# Mutating a nanobody against an anti-sigma factor antagonist

The target is the anti-sigma factor antagonist from Nitrospira sp.

Target sequence: MVIETIDQGNGTIVLSFNGRCDFKARHAYQVALDQAFQKNPKLVIMDFAHVSYIDSAGLGLISLSHKKFSEKAMRLVIAAPSDPVKQILNLANMGKHVPICDSIAAAGQTAIPPR

Starting nanobody, numbered sequentially along the chain: QVQLVESGGGLVQAGDSLRLSCAASGRTSSLGSMAWFRQAPGKEREFVAAIALDVEVRYYADSVRGRFTISKDNAKNTVNLRMNSLKSEDTAIYYCAAIRPGRDLLSPRPSSYDYWGQGTQVTVSS

Co-folded model of the target and the binder:
């Protein structure tokens, strides 16, 4: 798992994931999300365009991040998952908690009221 | 206790590519991340990119996204910056920096970094 961070300077951080979102990704995932979280963003976009695989370990990581971000009224959104990955996210009902958008641009336009 | 040496700067044309390298020596096992900053004449030192040394996590300034790539070779204690599609506004002295593990591991702030190189000049002519 390779993760690239872009701070857009408008309260939005984009995390671009490349590779498998499984148990082996946990350390890189945690570093990237912790570094993004401590920058106090309004929105974190998880760009999944290059994510080739996700399993229950990957879903668990996202769920924990959702809980942590929602406690601070920070938005977390998944953008551009491939069809196989999107199917797994939908089967896990992830979209109920973490919005799933077709693109980074669409994710940046998501109007979710703060809790 | 850590020394950083940049190389690979020079004069290039707009649109060209250039590769900078930063070699770390000394107690390099104490480092958590390495980064590139740049400073144009009359401007403050600006964050370019950072990379974590223990995981594959990279951080880029928005101004260089898609054009610059930071990478590492842990066996050689070297971090590289490949710069594609160079523009005149990329003209600057480029500095390598390093920080110990901690809360500011991938920081865009110069004040967070413990070690600095001497800098290498990159000049992009139109």
């Amino acid at each position: 798992m390779v993760i690239e961070t872009i701070d857009q300077g408008n309260g939005t951080i984009v995390l671009s994931f490349n590779g498998r979102c499984d148990f082996k990704a946990r350390h890189a995932y945690q570093v990237a999300l912790d570094q993004a979280f401590q920058k106090n963003p309004k929105l974190v976009i998880m760009d999944f365009a290059h994510v080739s695989y996700i399993d229950s370990a990957g879903l668990g990581l996202i769920s924990l991040s959702h809980k942590k971000f929602s406690e601070k009224a920070m938005r977390l959104v998944i953008a551009a998952p491939s069809d196989p990955v999107k199917q797994i996210l939908n089967l896990a009902n992830m979209g109920k908690h973490v919005p799933i958008c077709d693109s980074i641009a669409a994710a940046g336009q998501t109007a979710i009221p703060p809790r | 206790q850590v020394q950083l040496v940049e190389s690979g700067g020079g004069l290039v044309q707009a649109g060209d590519s250039l590769r900078l390298s930063c070699a770390a020596s000394g107690r390099t096992s104490s480092l958590g991340s390495m980064a590139w900053f740049r400073q144009a004449p009359g401007k403050e030192r600006e964050f370019v990119a950072a990379i974590a040394l223990d995981v594959e996590v990279r951080y880029y300034a928005d101004s260089v996204r898609g054009r610059f790539t930071i990478s590492k070779d842990n066996a050689k204690n070297t971090v590289n910056l490949r710069m594609n599609s160079l523009k005149s506004e990329d003209t600057a002295i480029y500095y390598c920096a390093a920080i110990r593990p901690g809360r500011d591991l991938l920081s865009p702030r110069p004040s967070s970094y413990d070690y600095w190189g001497q800098g290498t000049q990159v000049t992009v002519s139109s």

Every structure and every effect on binding here is a computer prediction rather than a measurement.

## 1. Position 103

In the nanobody's CDR3, R103 makes a backbone hydrogen bond to target Q35. What does R to K at position 103 do?

Predicted binding is essentially unchanged, so the starting design remains the template, the best design so far. K103 keeps the bond and rests against target Q38. A backbone bond probably depends little on which long, positive side chain is present.

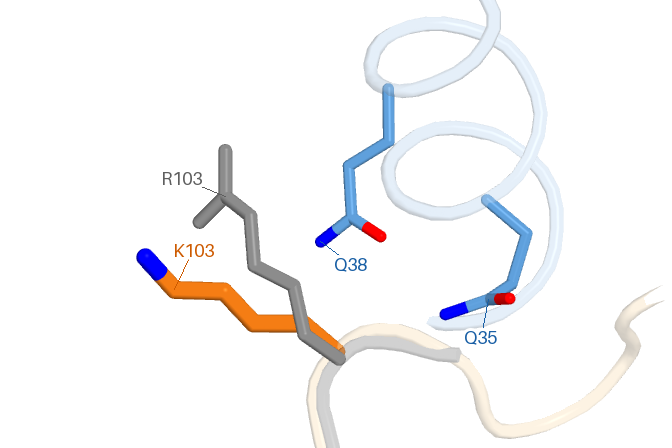
R to K at position 103, with the old side chain gray, the new one orange and target Q35 and Q38 blue. These views use one predicted model apiece and draw its polar contacts as dashes; the description keeps to bonds found in a majority of the models.

## 2. Position 108

P108, also in CDR3, only grazes target K39. How does P to V at position 108 fare?

It gives a predicted loss. V108 finds no lasting contact, binder D62 leaves target I6, and binder L106 loses its backbone bond to target K39. Valine may give up proline's restraint on the loop while offering nothing in return.

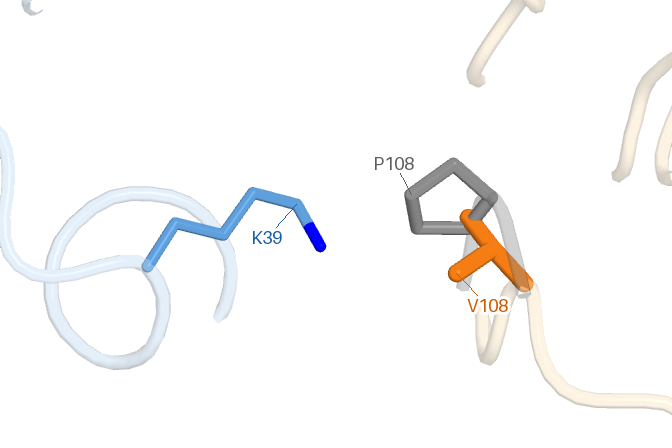
P to V at position 108, with target K39.

## 3. Position 58

R58 in CDR2 pairs its backbone with those of target I3 and T5 and lies against target E4. What follows from R to V at position 58?

A large predicted loss follows. V58 keeps those contacts, but binder Y60 and D62 lose target I6, and binder L106 loses its bond to target K39. A long, positive side chain probably suits the acidic E4 and helps seat the rest of the nanobody.

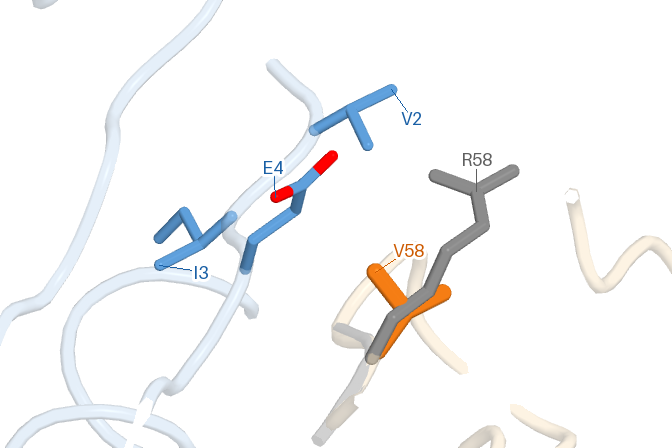
R to V at position 58, with target V2, I3 and E4.

## 4. Position 108

Binder P108 has only its faint contact with target K39. What happens with P to K at position 108?

This mutant shows a predicted gain and becomes the template. K108 forms a salt bridge with target D7. Lysine has the reach and charge that valine lacks, which likely explains the difference.

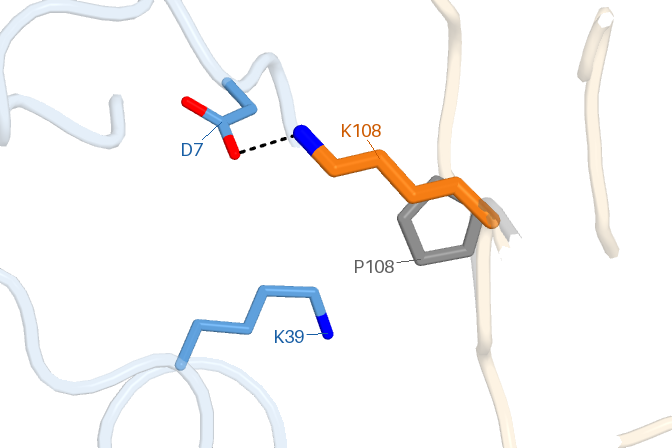
P to K at position 108, with target D7 and K39.

## 5. Positions 59 and 103

Y59 in CDR2 touches target T5, D7 and K39, while binder R103 now has backbone bonds to target Q35 and Q38. What comes of Y to W at position 59 with R to Y at position 103?

The pair brings a large predicted loss. W59 adds target I13, Q35 and A36 to its contacts, but Y103 holds only Q38, and binder L106 loses its bond to target K39. The bulky rings may displace CDR3, though neither mutation can be blamed individually.

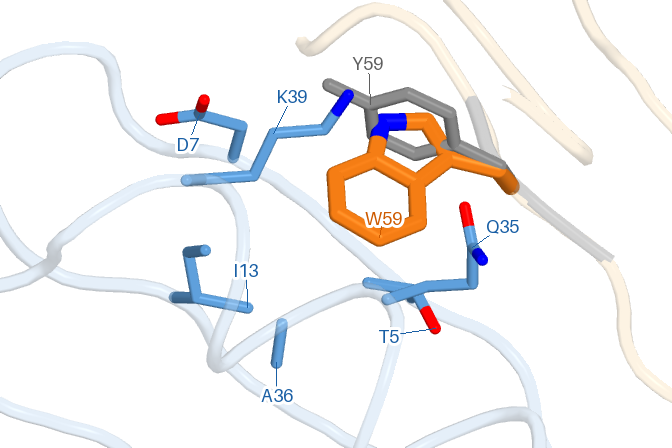
Y to W at position 59, with target T5, D7, I13, Q35, A36 and K39.

## 6. Position 103

With K108 in the template, binder R103 bonds through the backbone to target Q35 and Q38. What does R to K at position 103 do here?

The prediction hardly moves, and the template stays. K103 retains the bond to Q35 and leans on Q38 instead of bonding to it, apparently an even trade.

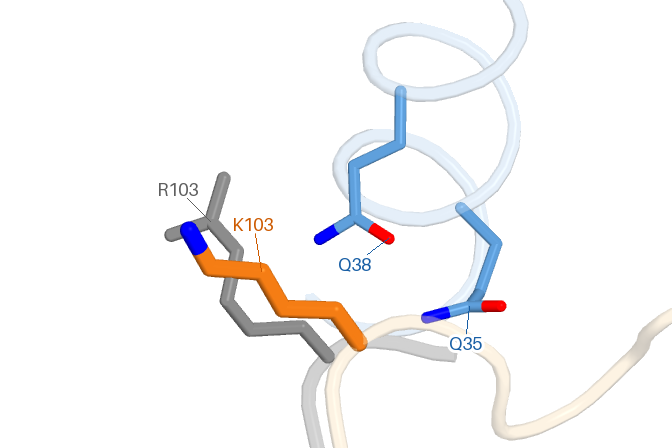
R to K at position 103, with target Q35 and Q38.

## 7. Positions 58 and 108

Binder R58 pairs with the target strand and now forms a salt bridge to its E4, as binder K108 does to its D7. How do R to E at position 58 and K to D at position 108 fare together?

The predicted loss is large, and the mutant cannot be placed reliably on the target. Both mutations would set an acid opposite an acid, so repulsion is a likely cause, but their shares cannot be separated.

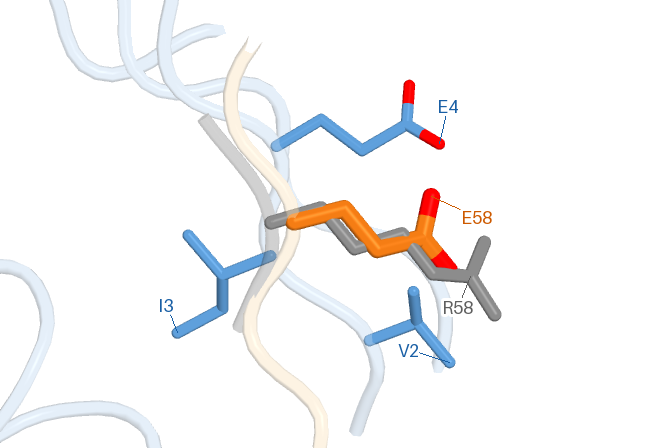
R to E at position 58, laid onto the template's pose, with target V2, I3 and E4.

## 8. Position 55

V55 in CDR2 sits against H27, A28 and V31 on a target helix. What is the effect of V to R at position 55?

It causes a large predicted loss, leaving no dependable model of the complex. This mostly nonpolar patch probably accommodates a small hydrophobic side chain much better than a long, charged one.

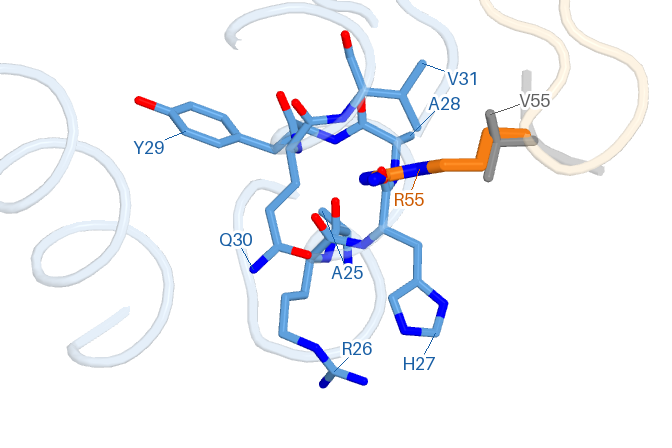
V to R at position 55, laid onto the template's pose, with target residues including H27, A28 and V31.

## 9. Positions 56 and 106

E56 in CDR2 touches target V2 and pairs backbones with target I3. L106 in CDR3 touches target Q35 and has backbone bonds to it and target K39. What about E to R at position 56 with L to W at position 106?

The result is a predicted gain, and both mutations enter the template. R56 keeps the old contacts, while W106 gives up Q35, lies against target D7 and K39, and retains the K39 bond. Binder R58 now touches target V2 and binder L105 rests on Q35, while binder Y59 leaves D7 and K39. The broad ring may cover that site better, and arginine may suit a strand bearing acids, but neither is tested alone.

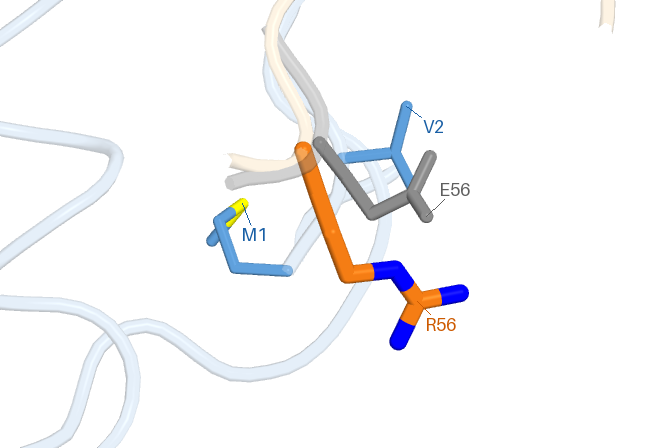
E to R at position 56, with target M1 and V2.

## 10. Positions 56 and 104

Binder R56 contacts target V2 and I3, and D104 in CDR3 only brushes target Q35, Q38 and K39. What results from R to H at position 56 with D to E at position 104?

Together they give a predicted loss. Yet H56 keeps the same contacts and E104 gains a salt bridge with K39, so the contacts do not explain the result.

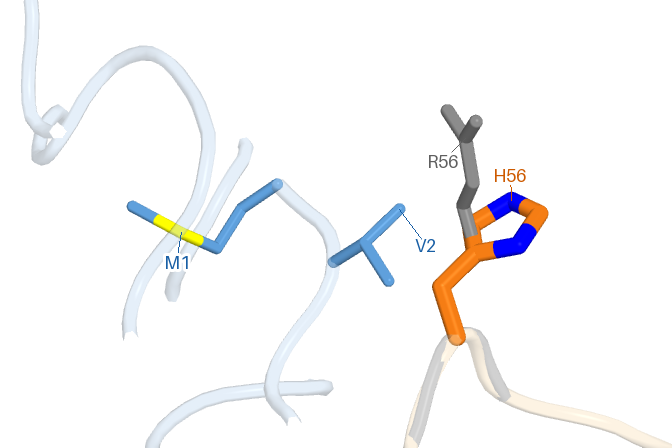
R to H at position 56, with target M1 and V2.

## 11. Position 57

V57 in CDR2 nestles against target A28, V31 and A32. What does V to T at position 57 do?

It produces a large predicted loss. T57 only skims V31, and binder V55 loses its hold on the helix, while binder Y60 and D62 gain backbone bonds to target D7. Threonine is close to valine in shape, so its hydroxyl is probably what unsettles this hydrophobic patch and shifts the nanobody.

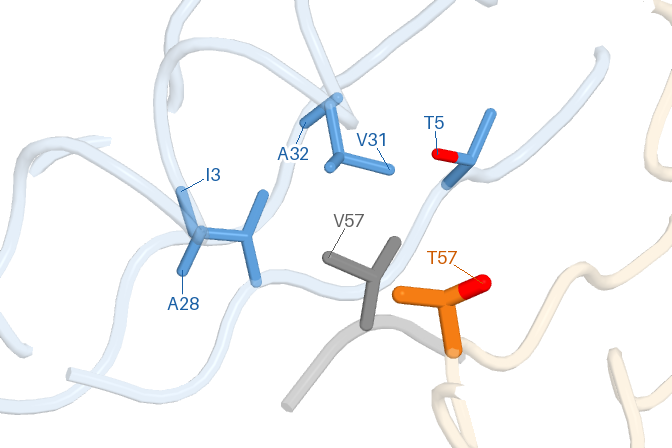
V to T at position 57, with target I3, T5, A28, V31 and A32.

## 12. Positions 59 and 108

Binder Y59 touches target T5, and binder K108 makes its salt bridge with target D7. What happens with Y to R at position 59 and K to E at position 108?

This mutant suffers a large predicted loss, and its position on the target becomes uncertain. E108 may repel D7, and R59 may bury a charge where a ring fitted. Either or both could be responsible.

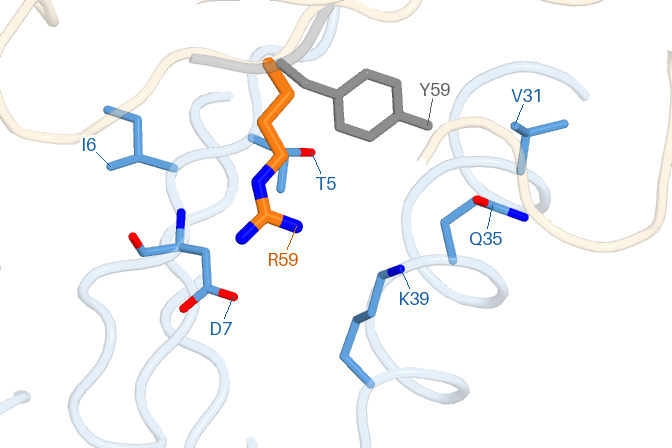
Y to R at position 59, laid onto the template's pose, with target residues including T5, D7 and Q35.

## 13. Position 59

The only steady partner of binder Y59 is target T5. How does Y to F at position 59 fare?

Removing the hydroxyl yields a predicted gain, and this mutant becomes the template. F59 keeps T5 and adds target Q35. A compact, nonpolar ring plausibly settles more easily between the target's strand and helix.

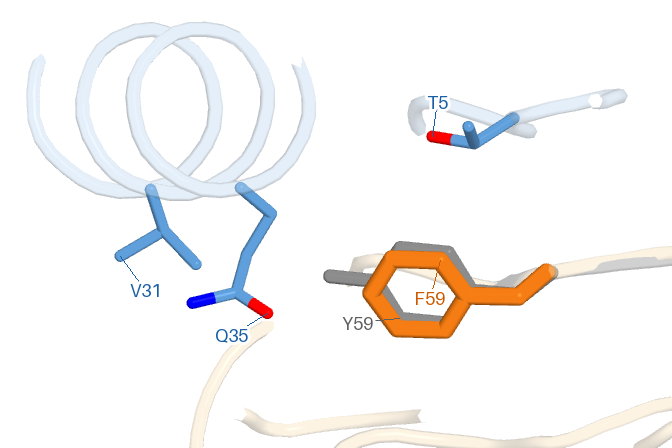
Y to F at position 59, with target T5, V31 and Q35.

## 14. Position 103

Binder R103 now rests on target Q38 and has backbone bonds to it and target Q35. What does R to K at position 103 do in this template?

There is no appreciable predicted change, and R103 stays. K103 keeps both bonds but no longer rests on Q38, suggesting that this contact adds little.

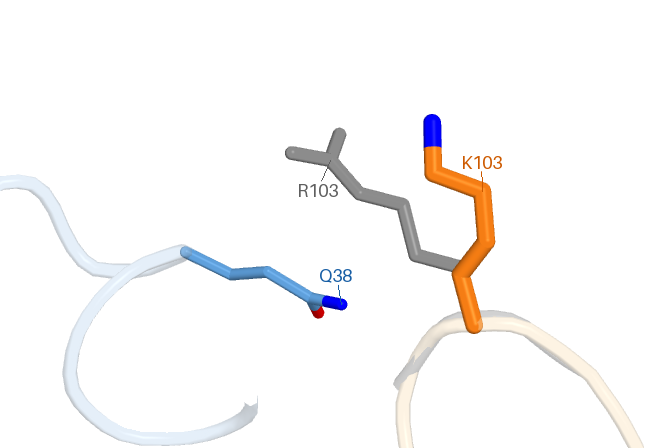
R to K at position 103, with target Q38.

## 15. Position 56

Binder R56 touches target V2 and pairs backbones with target I3. What follows from R to I at position 56?

The outcome is a large predicted loss. I56 keeps both contacts, but binder V55 loses target A28 and binder R58 loses V2. The branched, uncharged side chain may disturb how its neighbours sit.

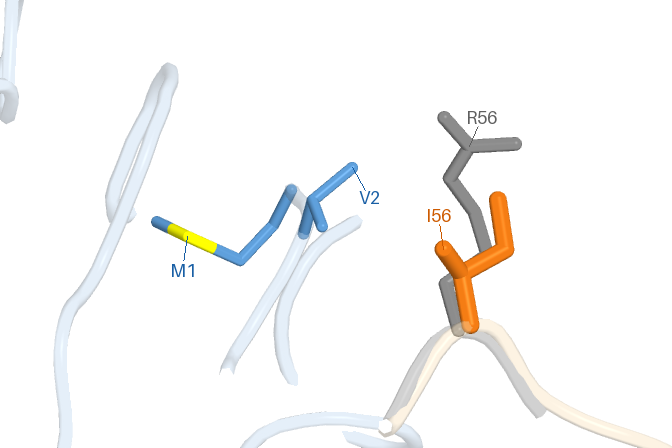
R to I at position 56, with target M1 and V2.

## 16. Position 107

S107 in CDR3 makes only glancing contact with target K39. What is the effect of S to M at position 107?

A large predicted loss results, with no trustworthy arrangement of the complex. Serine's slight contact does not explain this. Perhaps methionine crowds or reshapes the loop between binder W106 and K108.

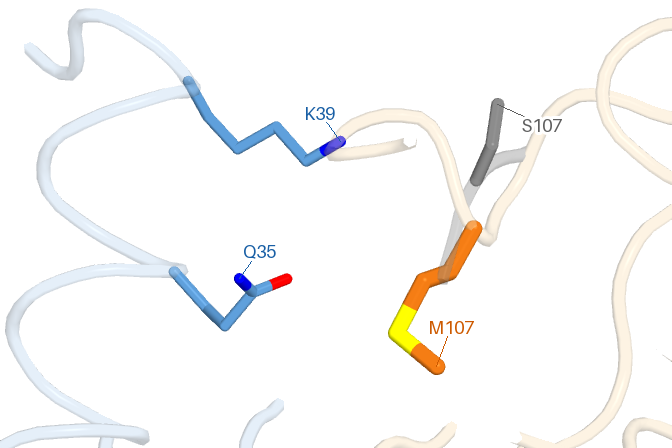
S to M at position 107, laid onto the template's pose, with target Q35 and K39.

## What the predictions favor

The best design is mutant 13, a large predicted gain over the start with a confidently modelled interface. It carries E to R at position 56, Y to F at position 59, L to W at position 106 and P to K at position 108.

Final sequence: QVQLVESGGGLVQAGDSLRLSCAASGRTSSLGSMAWFRQAPGKEREFVAAIALDVRVRFYADSVRGRFTISKDNAKNTVNLRMNSLKSEDTAIYYCAAIRPGRDLWSKRPSSYDYWGQGTQVTVSS

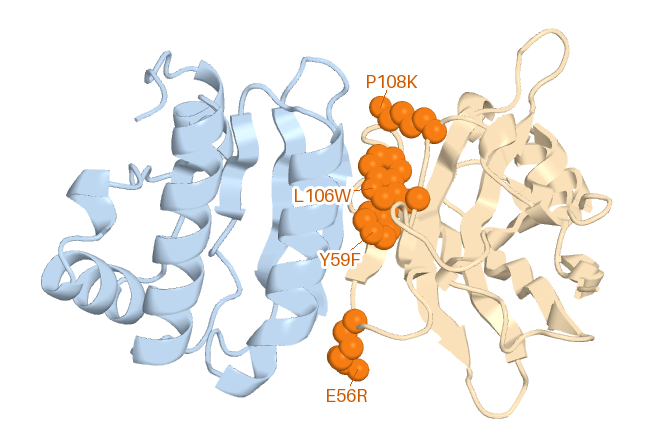
The final complex, with the target pale blue, the binder pale orange and the side chains that differ from the start as orange spheres.

The predictions favor a binder whose positions 56, 58 and 60 pair backbones with the target strand at I3 and T5, with arginine preferred at 56 and 58. Small hydrophobic side chains at binder positions 55 and 57 meet the target helix from H27 to A32, and phenylalanine at 59 spans strand and helix. In CDR3, they favor lysine at 108 opposite target D7, serine at 107, and tryptophan at 106, at least alongside R56. Position 103 accepts arginine or lysine.

They disfavor polar or charged residues at binder positions 55 and 57, branched hydrophobic ones at 56 and 58, and methionine at 107. Judging from paired mutations, acids facing target E4 and D7 are also best avoided, as are bulkier rings placed at 59 and 103 together.